# Fitting a nanobody to adenosylmethionine decarboxylase

The site on this target mixes charged, polar and greasy groups in a small area. A binder must cover the greasy ones while compensating polar groups for the water they lose, so both the chemistry and the reach of its side chains matter.

The target is adenosylmethionine decarboxylase from Chloroflexota, possibly just one domain of it: MHLVIDGHDCDTKILQNQKLITTFLEELPNKIGMSKLMSPKVNKYAAKNEEDWGISGFVIIAESHISVHTFPARKYINIDVFSCKNFNVKEIISEVKKYFKLKNVKYWKINRGINTISTNNSNQSLE

The starting binder is a nanobody (VHH): QVQLQESGGGLVQAGGSLRLSCAASGNLSSIFRVGWYRQAPGKEREFVAAIFDDGVTNYADSVKGRFTISRDNAKNTVYLQMNSLKPEDTAVYYCASGAGDYWGQGTQVTVSS

The predicted pose of the binder on its target:
């Protein structure tokens, strides 16, 4: 299961808080019943244009990953939660909203993995 | 919260140099990004340069190669070295933390022909 999350109109101070992003990547795997395979990697980045800079981080979990990218100048965050196992989408959305104090969230659930080999279609409503 | 104060503006002839300073009231090393912006009369404020807490820099194309941003954490100050100044560089220069969370009061730079 692959959950992709967009946060809009975010608090720019939160999006620049590297400690918060690191703590989120450290703690979320245990809250969703998954083990980390590594400590989170969290880096600053700056693209050539002045609007695309921020913090990028990820953590490898058993057979999967969690990633975060912030864009403070755009007041935007994206978060990916990918696992070969099922997870509680509502719980993850609730945790993400709490960590980053998100008010304007869009997300999509994509069915991926071994069970989708004979199915090449992901017809999901935008929530 | 962090307060920012600009200084070093003034009148300079074209081709000259100025160094602007942005003094932070708090611990500069805890500020993720400091940016310089400028606003000429009747124009929108525009990005000039930024420096991150790890020393990575970013410049607008219009100033690249002429301006250099730097930081001195011991002095809690960010500098903008402006060389080869042109009349179109005339503006009020502001420093700001983050994505514009806190702004200084500005310093006037006037470049005469």
């Amino acid at each position: 299961m692959h959950l992709v999350i967009d946060g809009h109109d975010c608090d720019t101070k939160i999006l620049q808080n590297q400690k918060l992003i690191t703590t989120f990547l450290e703690e979320l795997p245990n809250k969703i019943g998954m083990s980390k395979l590594m400590s989170p990697k969290v880096n600053k980045y700056a693209a050539k244009n002045e609007e695309d800079w921020g913090i990028s981080g990820f953590v490898i979990i058993a057979e999967s990953h969690i990633s975060v990218h912030t864009f403070p100048a755009r007041k935007y965050i994206n978060i990916d939660v990918f696992s070969c196992k099922n997870f509680n989408v509502k719980e993850i959305i609730s945790e993400v909203k709490k960590y980053f104090k998100l008010k304007n969230v869009k997300y999509w659930k994509i069915n991926r993995g071994i069970n989708t080999i004979s199915t090449n279609n992901s017809n999901q409503s935008l929530e | 919260q962090v307060q920012l104060q600009e200084s070093g503006g003034g009148l300079v002839q074209a081709g000259g140099s100025l160094r602007l300073s942005c003094a932070a009231s708090g611990n500069l090393s805890s500020i993720f990004r400091v940016g310089w912006y400028r606003q000429a009369p009747g124009k929108e404020r525009e990005f000039v340069a930024a420096i991150f807490d790890d020393g990575v820099t970013n410049y607008a194309d219009s100033v690249k190669g002429r301006f250099t941003i730097s930081r001195d954490n011991a002095k809690n100050t960010v500098y903008l070295q402006m060389n080869s100044l042109k009349p179109e560089d005339t503006a009020v220069y502001y420093c700001a933390s983050g994505a514009g969370d806190y702004w200084g009061q500005g310093t006037q730079v006037t470049v005469s022909s």

All structures and outcomes here are computed, and none has been tested in the laboratory. Residues are numbered sequentially along each chain, not by an antibody scheme. Each trial alters the binder and is compared with the best design so far. At first that is the starting nanobody, which cannot be placed reliably on the target.

## Across the binding loops, CDR1 to CDR3

Q: What does F to R at position 52, in CDR2, do?

A: It is predicted to weaken binding. A flexible cation replaces an aromatic ring, but neither version docks convincingly, so no contact explains the loss.

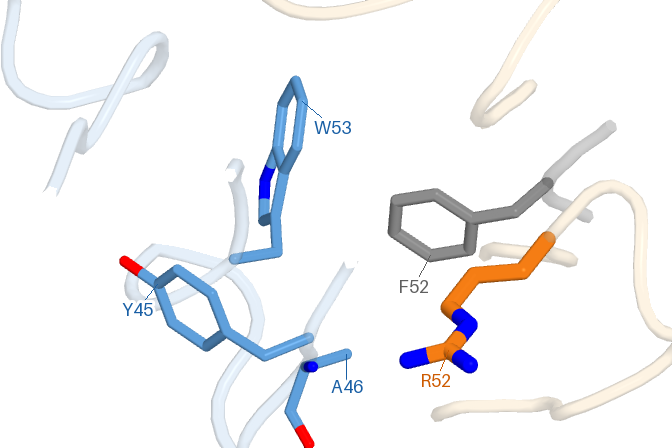
F to R at position 52 near target Y45, A46 and W53, with the old side chain gray, the new one orange and target residues blue. Throughout, dashed lines are the polar contacts of just the one model drawn; some don't hold up in repeat predictions, and the text doesn't count them.

Q: What about R to K at position 33, in CDR1, with N to E at position 58, in CDR2?

A: Predicted affinity is lower. The pair keeps one positive charge and adds a negative one. The binder's position stays uncertain, and neither change can be blamed alone.

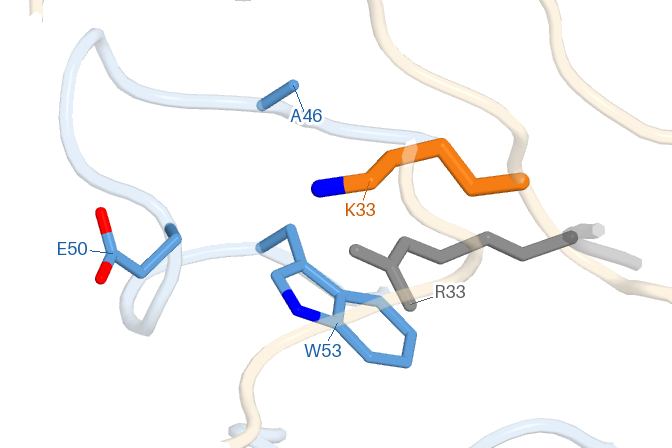
R to K at position 33, with target A46, E50 and W53.

Q: How does G to T at position 98, in CDR3, fare?

A: It is predicted to diminish binding. Threonine restricts the backbone more than glycine, which might matter in this short loop, though there are no dependable contacts to check.

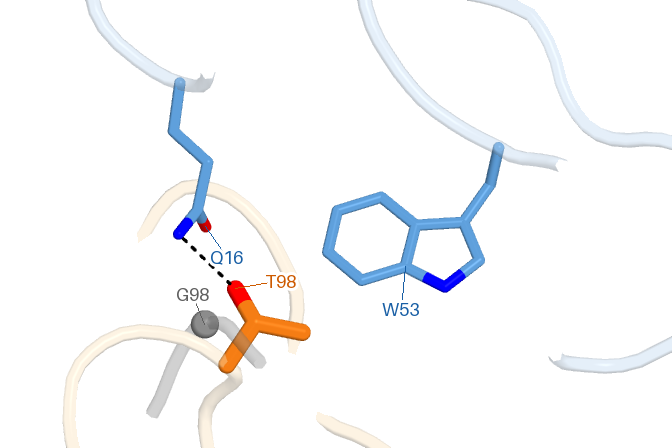
G to T at position 98, with target Q16 and W53.

Q: What happens with R to K at position 33 and N to G at position 58?

A: Predicted affinity is about the same, so neither change is kept. A plausible pose does emerge, with the binder's K33 against target W53 and its G58 making no lasting contact. Alongside K33, glycine thus does better than glutamate at position 58.

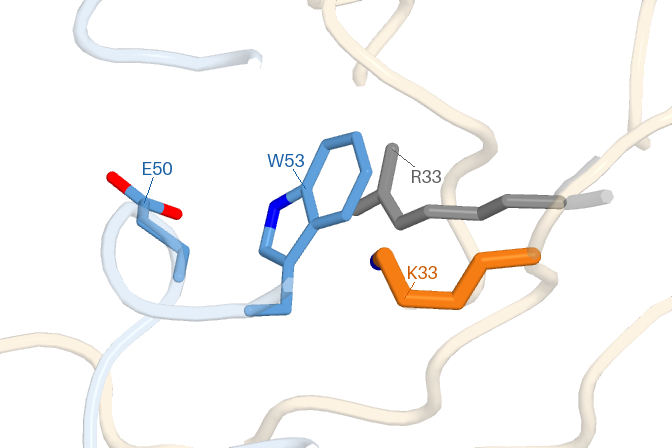
R to K at position 33, with target E50 and W53.

## In and around CDR3

Q: What follows from D to V at position 101, in CDR3?

A: Binding is predicted to weaken. Valine removes a charge and cannot form side-chain hydrogen bonds, but with both poses uncertain, the cause is unclear.

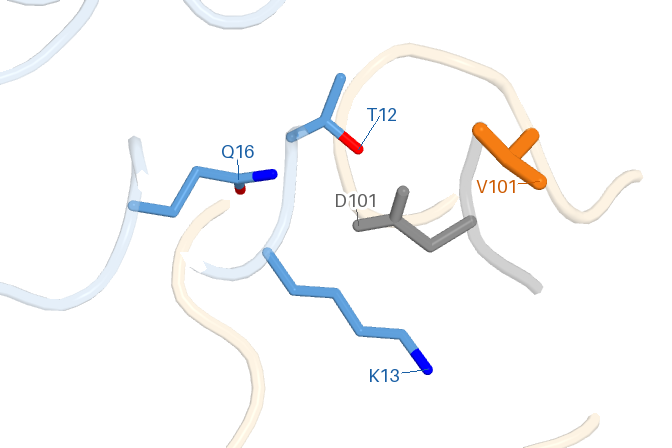
D to V at position 101, with target T12, K13 and Q16.

Q: And A to F at position 99, also in CDR3?

A: Predicted affinity is lower. A large ring may be hard to accommodate in place of a methyl group, although no trustworthy pose shows a clash.

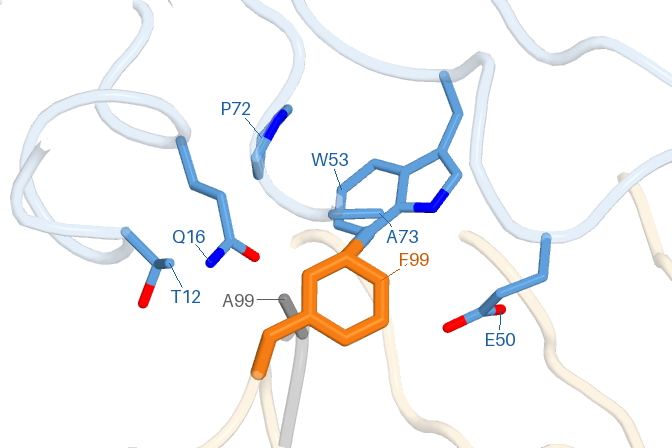
A to F at position 99, with target T12, Q16, E50, W53, P72 and A73.

Q: What comes of F to Y at position 52 with G to R at position 98?

A: Together they are predicted to diminish binding. One adds a hydroxyl to CDR2 and the other a long cation to CDR3. The docking remains too uncertain to say why.

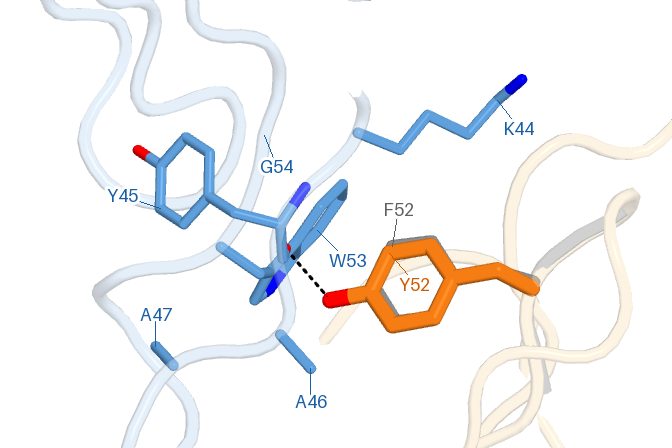
F to Y at position 52, with target K44, Y45, A46, A47, W53 and G54.

Q: What about D to L at position 53, in CDR2, with Y to F at position 102, in CDR3?

A: Predicted affinity hardly moves. Both changes make the binder less polar, yet it finds no settled position, and the starting nanobody remains the best design so far.

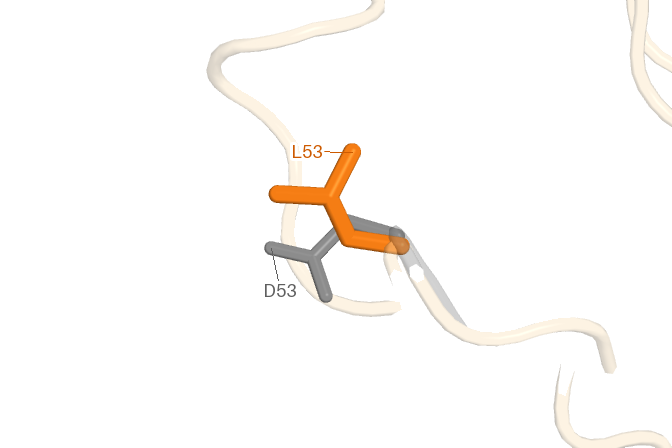
D to L at position 53, with the old binder laid onto the new pose and no target residue close enough to draw.

Q: What does D to E at position 101 do?

A: It is predicted to boost binding greatly, and it is carried forward. The binder now has a defined pose, in which its E101 hydrogen-bonds to target T12 and Q16 and rests against K13, all in helical structure. The charge is unchanged, so glutamate's extra methylene probably lets the carboxylate reach partners that aspartate cannot.

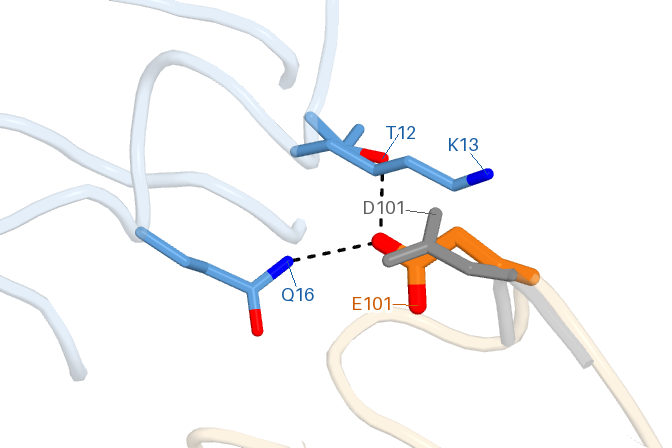
D to E at position 101, with target T12, K13 and Q16.

Q: How does E to M at position 101 fare?

A: Predicted affinity is far lower, and the defined pose disappears. Methionine has similar length but no carboxylate to bond with target T12 and Q16. Taken with aspartate and valine, this suggests the position needs both reach and strong hydrogen-bond acceptors.

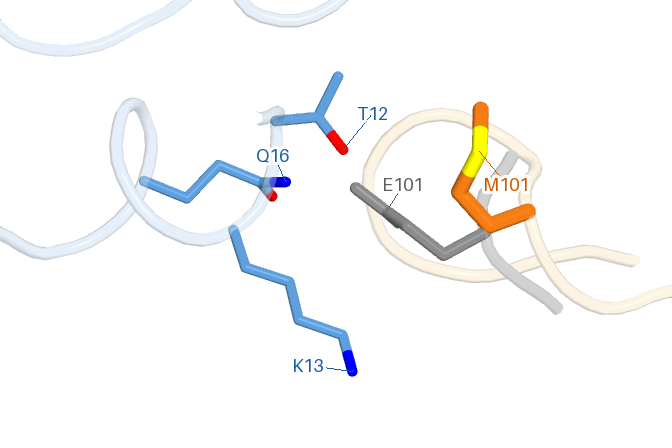
E to M at position 101, with target T12, K13 and Q16.

## CDR1 and its neighbouring loops

Q: What happens with F to Y at position 32, in CDR1, and A to P at position 99?

A: The pair is predicted to weaken binding severely. Beforehand, the binder's F32 lies against target Q16, K44, W53 and I55, and its A99 against T12, W53 and P72. Afterwards no reliable pose remains. A buried hydroxyl or a stiffened CDR3 could be responsible, and this trial cannot separate them.

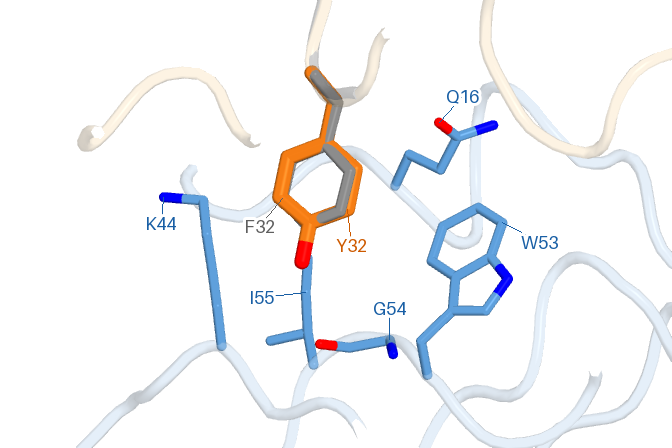
F to Y at position 32, with target Q16, K44, W53, G54 and I55.

Q: What about F to S at position 32 with D to R at position 54, in CDR2?

A: Predicted affinity is much lower, and the binder again loses its placement. Serine gives up most of the nonpolar surface that F32 presents to the target. The binder's D54 only grazes target K44, but arginine there could repel that lysine. Either effect may contribute.

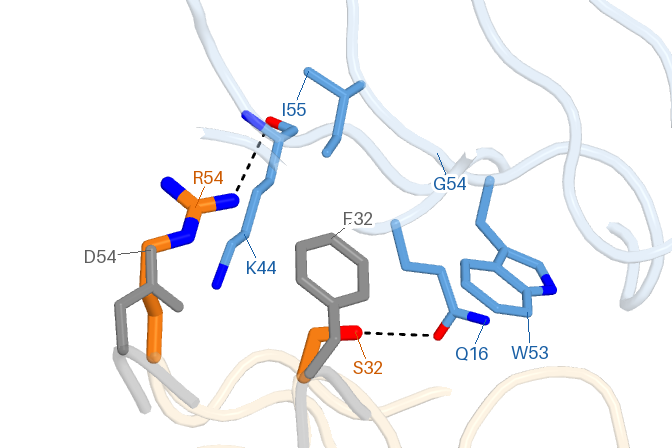
F to S at position 32 and D to R at position 54, with target Q16, K44, W53, G54 and I55.

Q: What comes of V to M at position 34, in CDR1, with D to Y at position 54?

A: They are predicted to strengthen binding, and both are kept. In place of aspartate's glancing contact, the binder's Y54 packs against target K44 and Y45 and hydrogen-bonds to the backbone of Y45 and A46. Neither residue at position 34 touches the target consistently. Tyrosine is the more visible explanation, but methionine could help from within the fold.

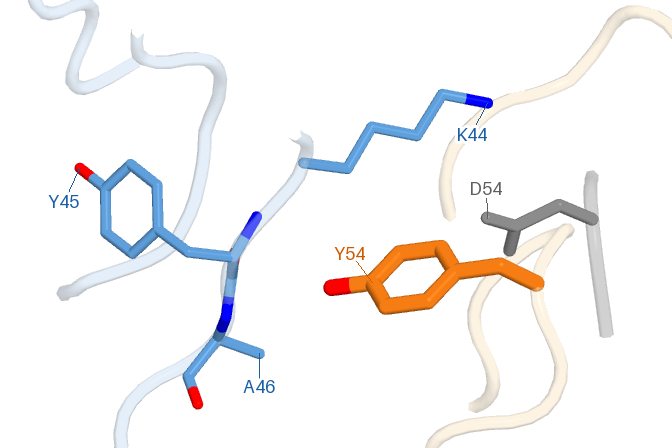
D to Y at position 54, with target K44, Y45 and A46.

## CDR2 and its neighbouring loops

Q: What follows from F to N at position 52 with N to A at position 58?

A: Predicted affinity is sharply lower. The binder's F52 covers target A46 and W53, whereas N52 merely brushes A46. Position 58 goes from light contact with target A46, A47 and K48 to packing against K48 and N49.

Elsewhere, the binder's R33 trades its salt bridge to target E50 for backbone hydrogen bonds to N49 and E50. Its Y54 loses its backbone bonds, while its V56 settles against target A46. Losing the ring may drive this rearrangement, though the changes are not tested apart.

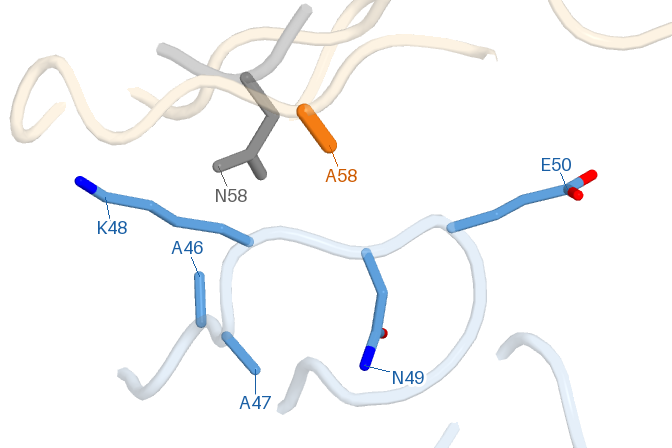
N to A at position 58, with target A46, A47, K48, N49 and E50.

Q: How does N to K at position 58 fare with A to G at position 99?

A: The combination is predicted to diminish binding. The binder's K58 gains packing against target A46 and a hydrogen bond to the backbone of A47. However, G99 only skims target T12, W53 and P72, which alanine fitted against, and the binder's Y54 loses its bond to target Y45. The missing methyl group may cost more than lysine adds.

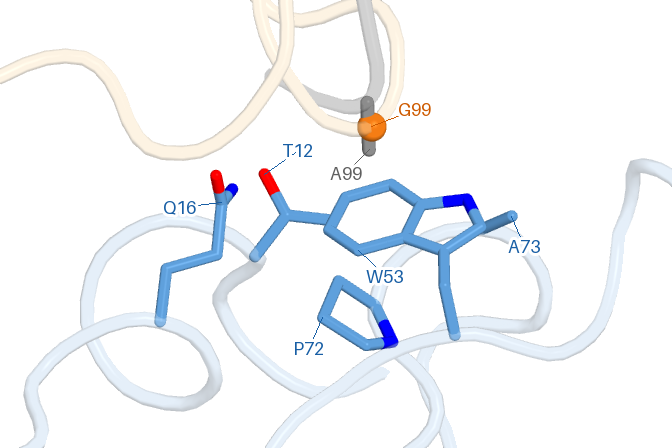
A to G at position 99, with target T12, Q16, W53, P72 and A73.

Q: What happens with F to L at position 32 and V to F at position 56, in CDR2?

A: Predicted affinity is higher, and both changes are carried forward. The binder's L32 retains target Q16, K44 and W53 but gives up G54 and I55. Its F56 packs against target A46, which valine scarcely reaches. Better coverage of that alanine may explain the gain, though neither change is isolated. The gain comes even as the binder's Y54 loses its backbone hydrogen bonds, so these appear dispensable.

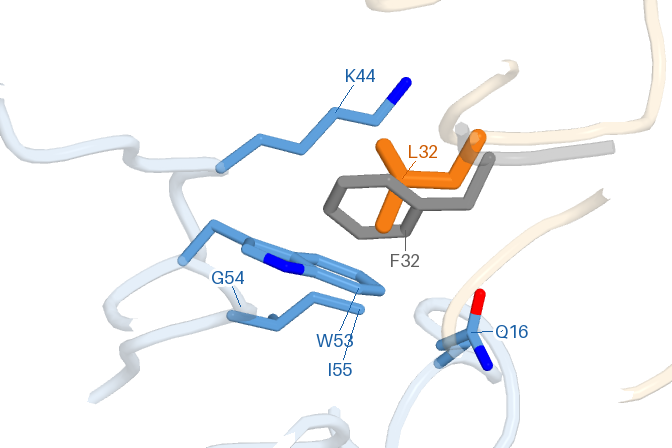
F to L at position 32, with target Q16, K44, W53, G54 and I55.

Q: What about L to I at position 32 with F to L at position 56?

A: These are predicted to weaken binding. The binder's I32 keeps leucine's partners and adds target I55 and a backbone hydrogen bond with Q16. Its S30 and E101 also gain packing against target K13 and T12, respectively. Yet L56 makes only faint contact with target A46. The lost ring may outweigh the gains, or isoleucine's branching may fit less well. Extra contacts do not guarantee a better design.

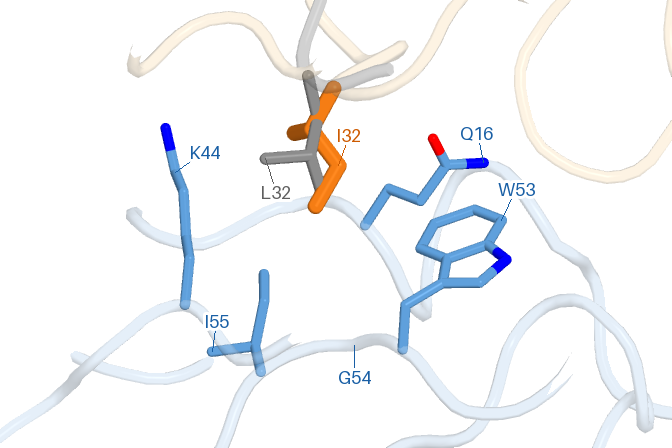
L to I at position 32, with target Q16, K44, W53, G54 and I55.

Q: What comes of R to L at position 33 with F to W at position 56?

A: Predicted affinity is far lower, and the binder can no longer be placed with confidence. Its R33 had formed a salt bridge with target E50 while lying against W53, and leucine cannot supply that charge. Tryptophan may also be too bulky for phenylalanine's place beside target A46.

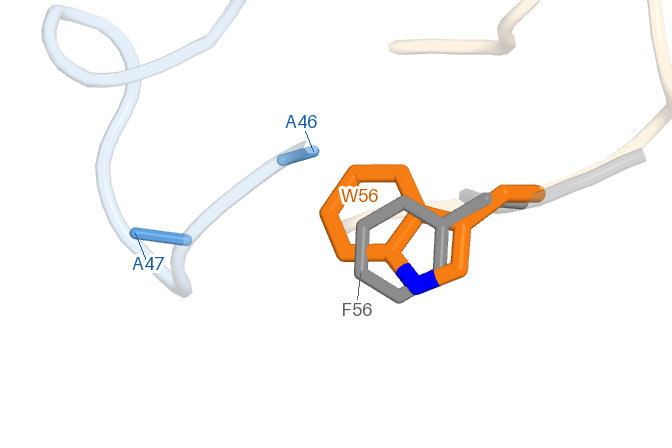
F to W at position 56, with target A46 and A47.

## The whole interface

The best design overall carries L32, M34, Y54, F56 and E101. Its predicted affinity is far higher than that of the start, although its modelled interface is only moderately certain.

Its sequence is: QVQLQESGGGLVQAGGSLRLSCAASGNLSSILRMGWYRQAPGKEREFVAAIFDYGFTNYADSVKGRFTISRDNAKNTVYLQMNSLKPEDTAVYYCASGAGEYWGQGTQVTVSS

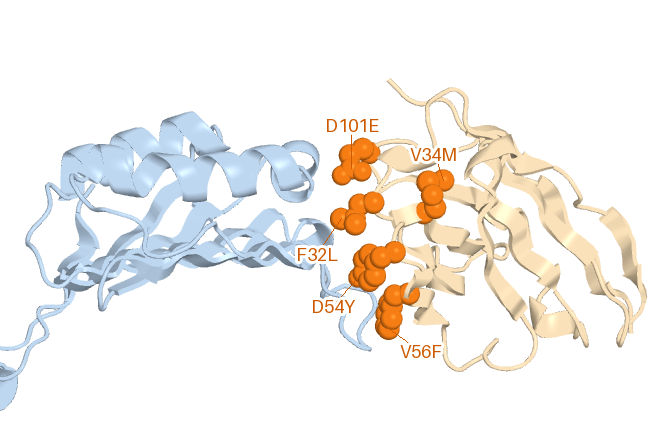
The final complex, with the target pale blue, the binder pale orange and side chains that differ from the start as orange spheres.

The predictions most clearly favor glutamate at binder position 101, reaching target T12 and Q16. Around target W53, they favor nonpolar leucine or phenylalanine at binder position 32, phenylalanine at 52 and a small alanine at 99.

Along target K44 to A46, they favor aromatic rings, with the binder's Y54 against K44 and its F56 against A46. Complementary charges flank this packing: binder R33 pairs with target E50, and binder D53 with target K44. The framework's F47 also rests against E50, though it is never varied.

The predictions disfavor a shorter or nonpolar side chain at binder position 101, arginine at 52, threonine at 98 and phenylalanine at 99. Less certainly, because these changes come in pairs, they argue against polar groups at position 32, leucine at 33, and proline or glycine at 99.